The target is an archaeal FUZ/MON1/HPS1 first Longin domain-containing protein.

Target sequence: MAKLIQDIWIMADSGIVLFHRVFSQQIDAQLFGGLMTALSVFAEQLSKGGLTNFELSDKRFSVIKRNDLLFIANSSKNQKPKKVAQELDVITERFFELYNDDFMAHFNGNIKQFEAFEREIENSLEETKRKFQKAFW

Starting binder sequence: SDELIEFMVDIFDSVLKQEGPNKLSAKVRKKLAKVLRKALRKIADKDGDELSPKDIKKALSDVIDIAIKEISQ

In silico complex, binder last:
């Protein structure tokens, strides 16, 4: 029962969000893409490692940049940061197993092609929204 | 909305704090956060309380230019 990740975004360096599964919508996915890709480039100017993580009051965000894509996940601060980062790394590797170089070379901009990815990482995603809805139903 | 703008400003401040604590002081980070907040609110007021990805990139680009100037001097 190691469901570590609340929300996840996968975006191109253009800022286009290819895939997202977000529990609480404080921000539209494409606005988040614009924000985070700009901040990632800026963070690379500040440090050699670039953006790898950041924290808000109640959440920790983990960031992986790989093959010109940005993978971002958040978790509660009660989760161990290394476990969350390791899980995001697993998700990143799974993504490229399904959407390899050949698939991406033929990608025509239709992000609906990535909607199936949620089923591939369902065990990694926190089910808090479903559990709370069932409990109050 | 004000909640969306505050969310983006909070992320911006957190990224600055995480990536370069010795390059930008807390005072400068707060100044940059205020500049970003004002830029986003000004755009939202003009566009009926809506922001686009282009608006966000523009506002961030302007604030980042200020940040680079502060680091250089």
């Amino acid at each position: 029962m190691a469901k570590l990740i609340q929300d996840i975004w996968i975006m191109a360096d253009s800022g286009i969000v290819l895939f997202h599964r977000v529990f609480s919508q404080q921000i539209d996915a494409q606005l988040f893409g614009g924000l985070m890709t700009a901040l990632s480039v800026f963070a690379e100017q500040l440090s050699k490692g670039g953006l790898t993580n950041f924290e808000l009051s109640d959440k920790r965000f983990s960031v992986i940049k790989r093959n010109d894509l940005l993978f971002i996940a958040n978790s509660s601060k009660n989760q161990k940061p290394k476990k969350v980062a390791q899980e995001l790394d697993v998700i990143t590797e799974r993504f490229f197993e399904l959407y390899n170089d050949d698939f991406m070379a033929h990608f025509n901009g239709n992000i609906k092609q990535f909607e199936a990815f949620e089923r591939e990482i369902e065990n990694s995603l926190e089910e808090t929204k479903r559990k709370f809805q069932k409990a109050f139903w | 909305s004000d909640e969306l703008i505050e969310f983006m400003v909070d992320i911006f401040d957190s990224v600055l704090k995480q990536e370069g604590p010795n390059k930008l002081s807390a005072k400068v980070r707060k100044k940059l956060a205020k500049v970003l907040r004002k830029a986003l609110r000004k755009i939202a007021d003009k566009d009926g309380d809506e922001l686009s990805p282009k608006d966000i990139k523009k506002a961030l680009s302007d604030v980042i230019d200020i940040a680079i100037k502060e680091i250089s001097q």

Every structure and binding outcome here is computed, not measured.

Problem: Can I order tyrosine in place of the binder's Ser14 and phenylalanine in place of Ile56 without risking binding?

Solution: No, predicted binding drops, so the starting design remains the parent (the best so far). Ser14, in helix 1, touches target Phe54 and hydrogen-bonds to target Glu55's backbone; Ile56, in helix 3, meets target Leu31 and Leu35. The candidate cannot be placed reliably, perhaps because a ring crowds either site.

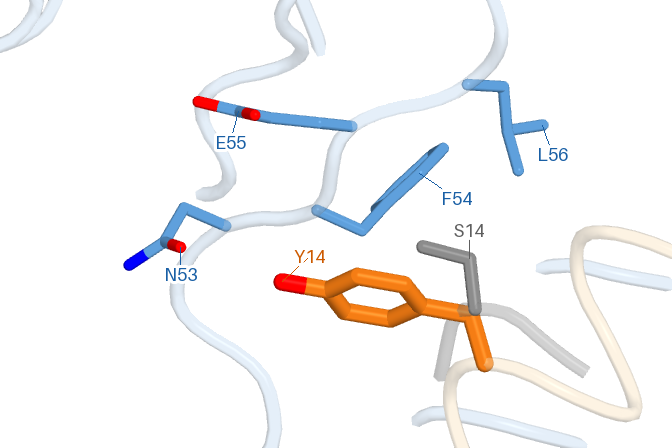
Tyrosine in place of Ser14 near target Phe54 and Glu55, with the old side chain gray, the new orange and target residues blue. Each close-up shows one of several predicted models, with close polar atoms joined by dashes; the text follows the consensus of the predictions, so the two can differ.

Problem: Say we engineer phenylalanine in place of both Leu16 and Ile71 in the binder. Gain, loss, or no real change?

Solution: A large predicted loss; the parent stays. Leu16 in helix 1 rests against target Phe42, and Ile71 in helix 3 grazes target Leu46. No trustworthy complex emerges, so the cause is unclear.

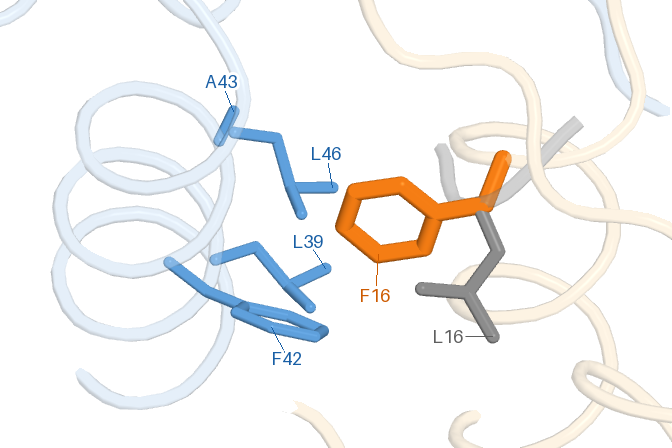
Phenylalanine in place of Leu16, near target Leu39 and Phe42.

Problem: What do isoleucine in place of binder Met8 and methionine in place of Ile64 do to affinity?

Solution: They lower it in the model, and neither is kept. In helix 1, position 8 keeps target Leu35 but loses Ile27, possibly because isoleucine is shorter. In helix 3, Met64 retains target Phe42 and adds Gln45. Contacts also shift around binder residues 19 to 23.

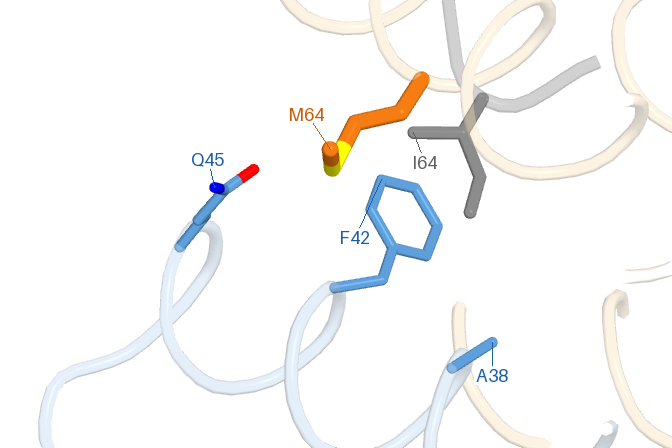
Methionine in place of Ile64, beside target Phe42 and Gln45.

Problem: Is methionine in place of both Ile11 and Leu16 a safe order for the binder?

Solution: No, expected binding falls sharply, and the parent stands. Ile11 lies against target Leu35, Phe54 and Leu56, and Leu16 against Phe42. The candidate's placement is uncertain. Flexible methionine may fit these greasy surfaces less firmly than branched side chains.

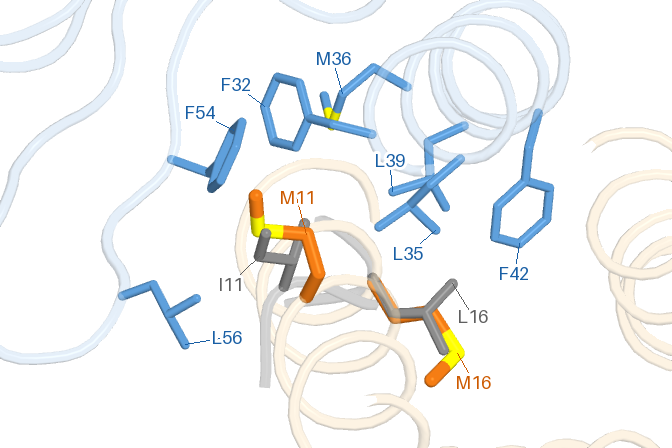
Methionine in place of Ile11 and Leu16, near target Leu35, Phe42 and Phe54.

Problem: Say the binder gets alanine in place of Gly20 and lysine in place of Ile68. Gain, loss, or neither?

Solution: A large predicted gain, making this the new parent. Ile68 in helix 3 only skims target Phe42 and Gln45, whereas lysine lies against the ring and hydrogen-bonds to Gln45. Its long carbon chain and polar tip plausibly suit that pairing. Ala20 brushes target Leu46, which glycine did not steadily reach, and may stiffen the loop. Either change could be responsible.

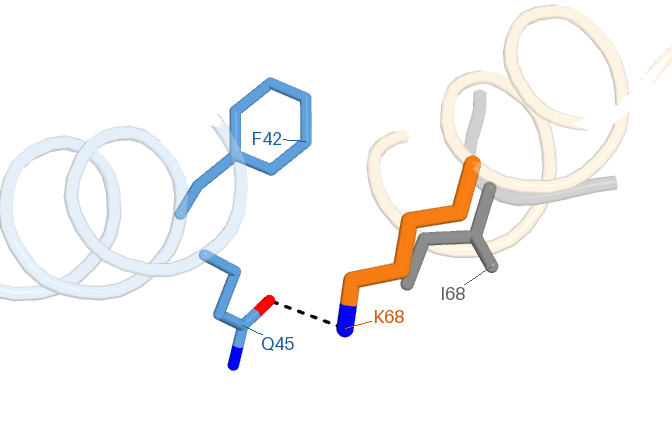
Lysine in place of Ile68, beside target Phe42 and Gln45.

Problem: How does affinity respond to serine in place of binder Phe12 and histidine in place of Ser14?

Solution: Computed affinity falls steeply, so both are dropped. Phe12 covers target Leu39, which small, polar serine hardly reaches. His14 loses the hydrogen bond to target Glu55's backbone. Both a nonpolar and a polar contact of helix 1 suffer.

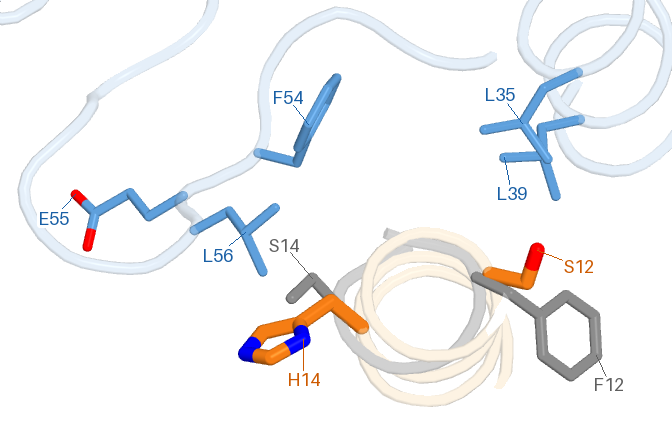
Histidine in place of Ser14 and serine in place of Phe12, near target Leu39 and Glu55.

Problem: Can I order tryptophan in place of binder Val15 and alanine in place of Lys68 without worry?

Solution: No, binding is predicted to drop greatly; the parent stays. Val15 nestles among target Leu39, Leu51 and Phe54, where tryptophan may be too large. Alanine cannot make Lys68's hydrogen bond to target Gln45. Without a dependable model of the complex, both explanations are tentative.

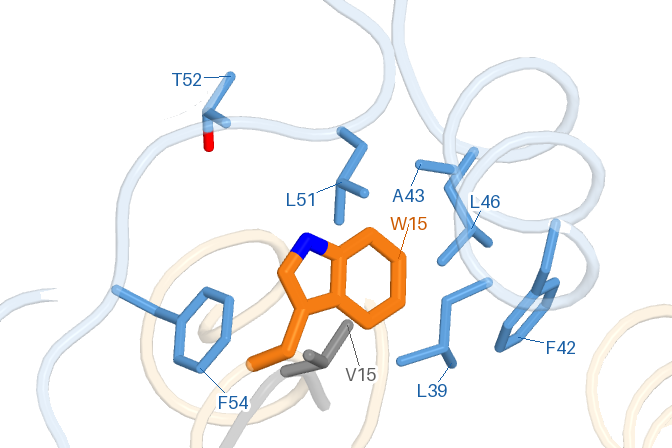
Tryptophan in place of Val15, among target Leu39, Leu51 and Phe54.

Problem: Say we put tyrosine in place of binder Phe7 and glutamine in place of Lys57. Gain, loss, or no real change?

Solution: A predicted gain, and this candidate becomes the parent. In helix 1, Tyr7 preserves the ring's contacts with target Gln26, Ile27 and Leu56. In helix 3, Gln57, like lysine, touches target Gly34 and bonds to target Ser14's backbone, and its amide adds a hydrogen bond to target Thr37. That may help, though neither change is tested alone.

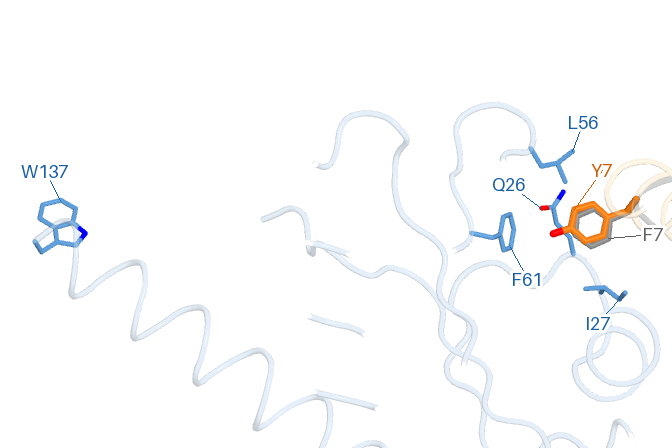
Tyrosine in place of Phe7, near target Gln26, Ile27 and Leu56.

Problem: What do glutamine in place of binder Leu4 and alanine in place of Ile64 do to affinity?

Solution: They greatly lower predicted affinity and are discarded. Gln4, early in helix 1, keeps target Ile27 and adds a hydrogen bond to Asp28's backbone. Ala64 still touches target Phe42, but binder Lys68 loses that ring and Ile71 loses target Leu46. Reduced nonpolar coverage may outweigh the new bond.

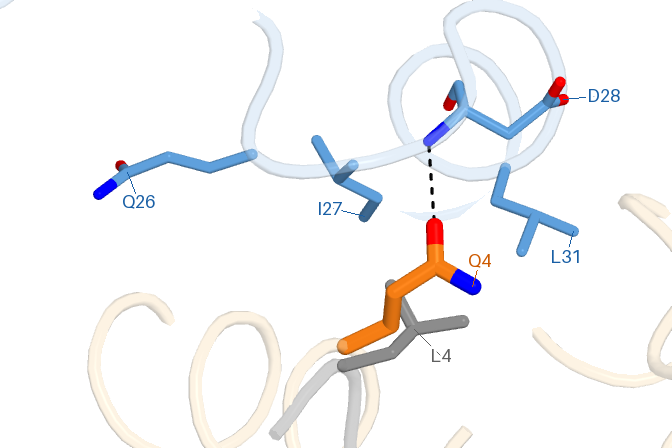
Glutamine in place of Leu4, near target Ile27 and Asp28.

Problem: Can I safely order glycine in place of binder Gln57 and serine in place of Ala67?

Solution: No, modelled binding is much weaker, and the parent remains. Glycine gives up Gln57's contacts with target Ser14, Gly34 and Thr37, and may loosen helix 3. Ser67 meets target Phe42 more fully than alanine does, apparently without compensating.

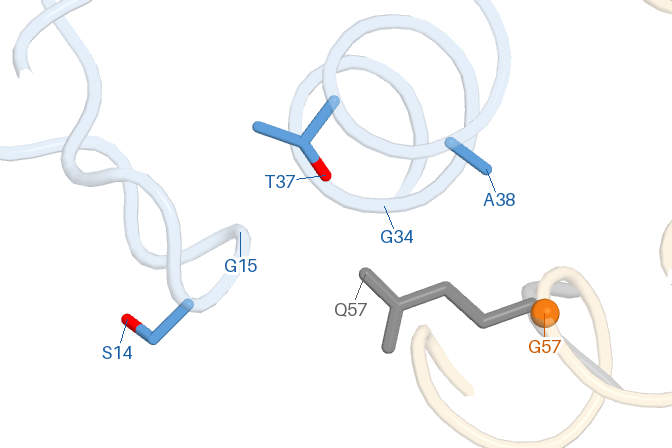
Glycine in place of Gln57, near target Ser14, Gly34 and Thr37.

Problem: Say we build in glutamate in place of binder Gln18 and valine in place of Ile56. Gain, loss, or neither?

Solution: No real change is predicted, so the parent is retained. Glu18 in helix 1 loses glutamine's hydrogen bond to target Asn53. The smaller Val56 keeps target Leu35 but loses Leu31. Those contacts seem dispensable, or are offset by new ones from binder Asp10 and Ala67.

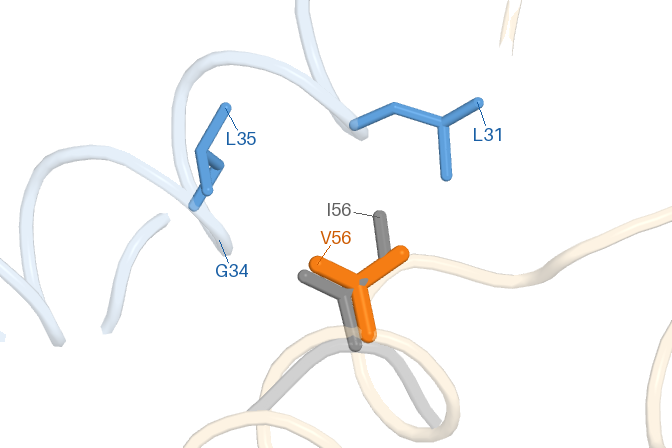
Valine in place of Ile56, near target Leu31 and Leu35.

Problem: What does glutamate in place of both Leu4 and Gln18 do to the binder's affinity?

Solution: It lowers computed affinity sharply; neither change is kept. Glu18 again only grazes target Asn53, but was tolerated alongside Val56, which points toward Glu4. That residue keeps target Ile27 and bonds to Asp28's backbone, yet a negative charge probably sits poorly beside a greasy residue and an acidic one.

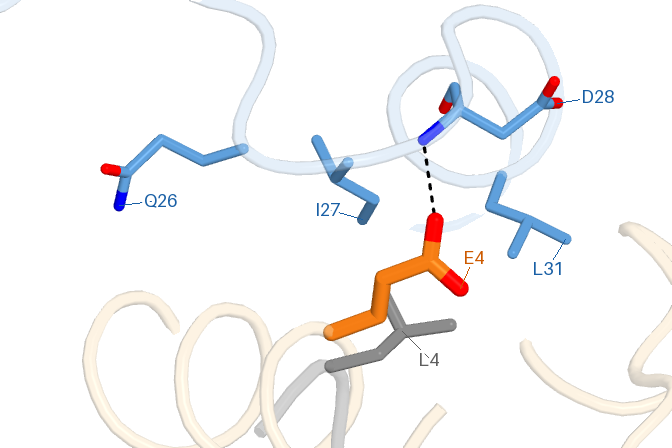
Glutamate in place of Leu4, near target Ile27 and Asp28.

Problem: Can I order leucine in place of binder Ile43 and alanine in place of Ser61 without losing binding?

Solution: Yes, predicted binding holds steady, though the parent stays. Neither position, in helices 2 and 3 respectively, has lasting target contact before or after. Binder Gln57's bond to target Thr37 disappears, suggesting it is not essential.

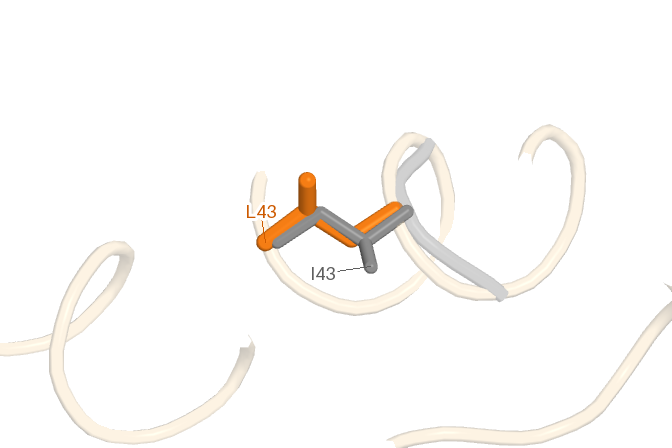
Leucine in place of Ile43, with no target residue close enough to draw.

Problem: Say the binder carries phenylalanine in place of Leu4 and glutamate in place of Met8. Gain, loss, or no real change?

Solution: A large predicted loss, so the parent stands. Phe4 spreads from target Ile27 to Gln26 and Asp28. Glu8 keeps target Leu35, trades Ile27 for Leu31 and hydrogen-bonds to Phe32's backbone. Burying a charge among these nonpolar residues may cost more than the added contacts repay.

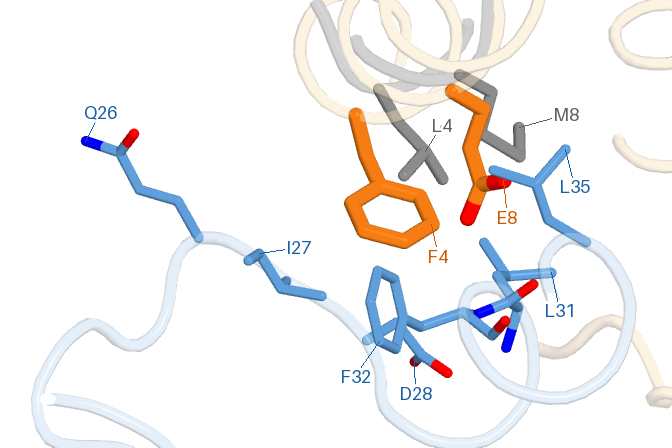
Phenylalanine in place of Leu4 and glutamate in place of Met8, near target Ile27, Leu31 and Leu35.

Problem: What do aspartate in place of binder Glu19 and proline in place of Lys68 do to affinity?

Solution: They cut predicted affinity heavily and are dropped. At the end of helix 1, the shorter Asp19 keeps target Leu51 but exchanges Ala43 and the bond to Ser47 for bonds to Thr52 and Asn53. Pro68 loses target Phe42 and Gln45, and may distort helix 3.

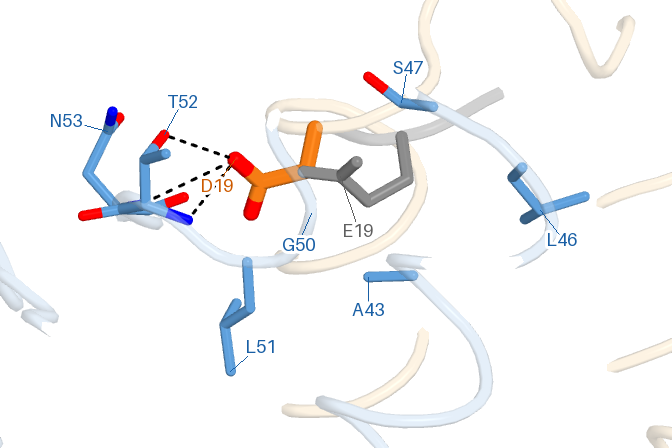
Aspartate in place of Glu19, near target Ser47, Thr52 and Asn53.

Problem: Is leucine in place of both Asp10 and Ile56 a safe order for the binder?

Solution: Yes, expected binding holds steady, and the parent is kept. Leu10 in helix 1 settles against target Leu56, which aspartate only brushes. Binder Leu56 preserves the contacts with target Leu31 and Leu35. Binder Gln57 loses its contacts, perhaps cancelling any benefit.

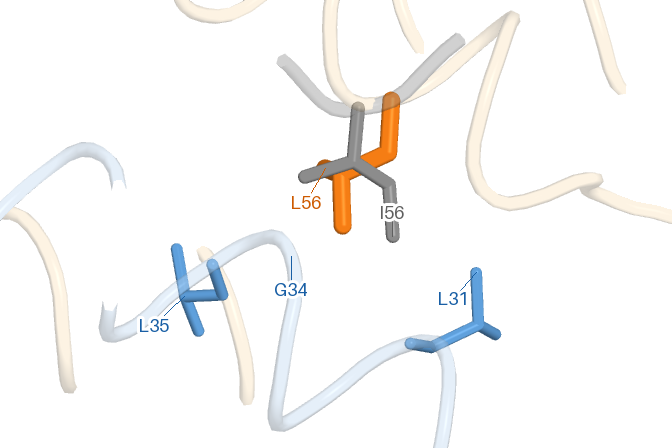
Leucine in place of Ile56, near target Leu31 and Leu35.

The best design carries Tyr7, Ala20, Gln57 and Lys68, and is predicted, with a confidently modelled interface, to bind far better than the start.

Final sequence: SDELIEYMVDIFDSVLKQEAPNKLSAKVRKKLAKVLRKALRKIADKDGDELSPKDIQKALSDVIDIAKKEISQ

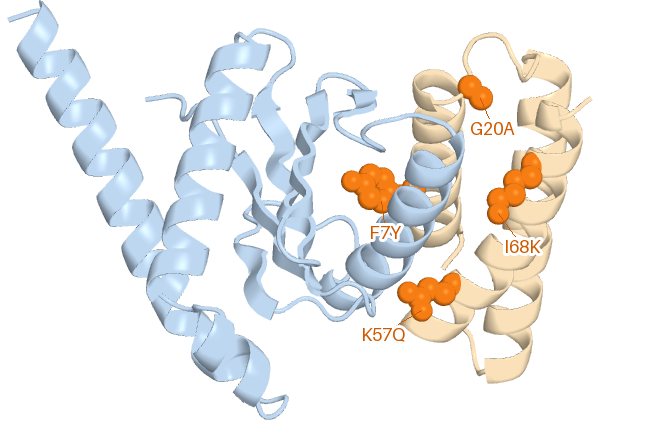
The final complex, with the target pale blue, the binder pale orange and side chains that differ from the start as orange spheres.

The predictions favor a binder whose helices 1 and 3 cover the target's nonpolar face, including Ile27, Leu35, Leu39, Phe42 and Phe54. In helix 1, that means Leu4, an aromatic at 7, Met8, Ile11, Phe12, a compact Val15 and Leu16. In helix 3, it means Leu60, Ile64 and an aliphatic residue at 56, where isoleucine, valine and leucine all appear acceptable.

For polar contacts, they favor a small binder Ser14 against the target's Glu55 backbone, Glu19 reaching target Ser47, Gln57 near target Thr37, and Lys68 spanning target Phe42 and Gln45, with alanine in the loop at 20. Binder positions 10, 18, 43 and 61 look more forgiving.

They disfavor rings at binder positions 14 to 16, polar or charged residues at 4, 8 and 12, and glycine or proline at helix 3's contact sites. Because changes come in pairs, these individual preferences remain inferences.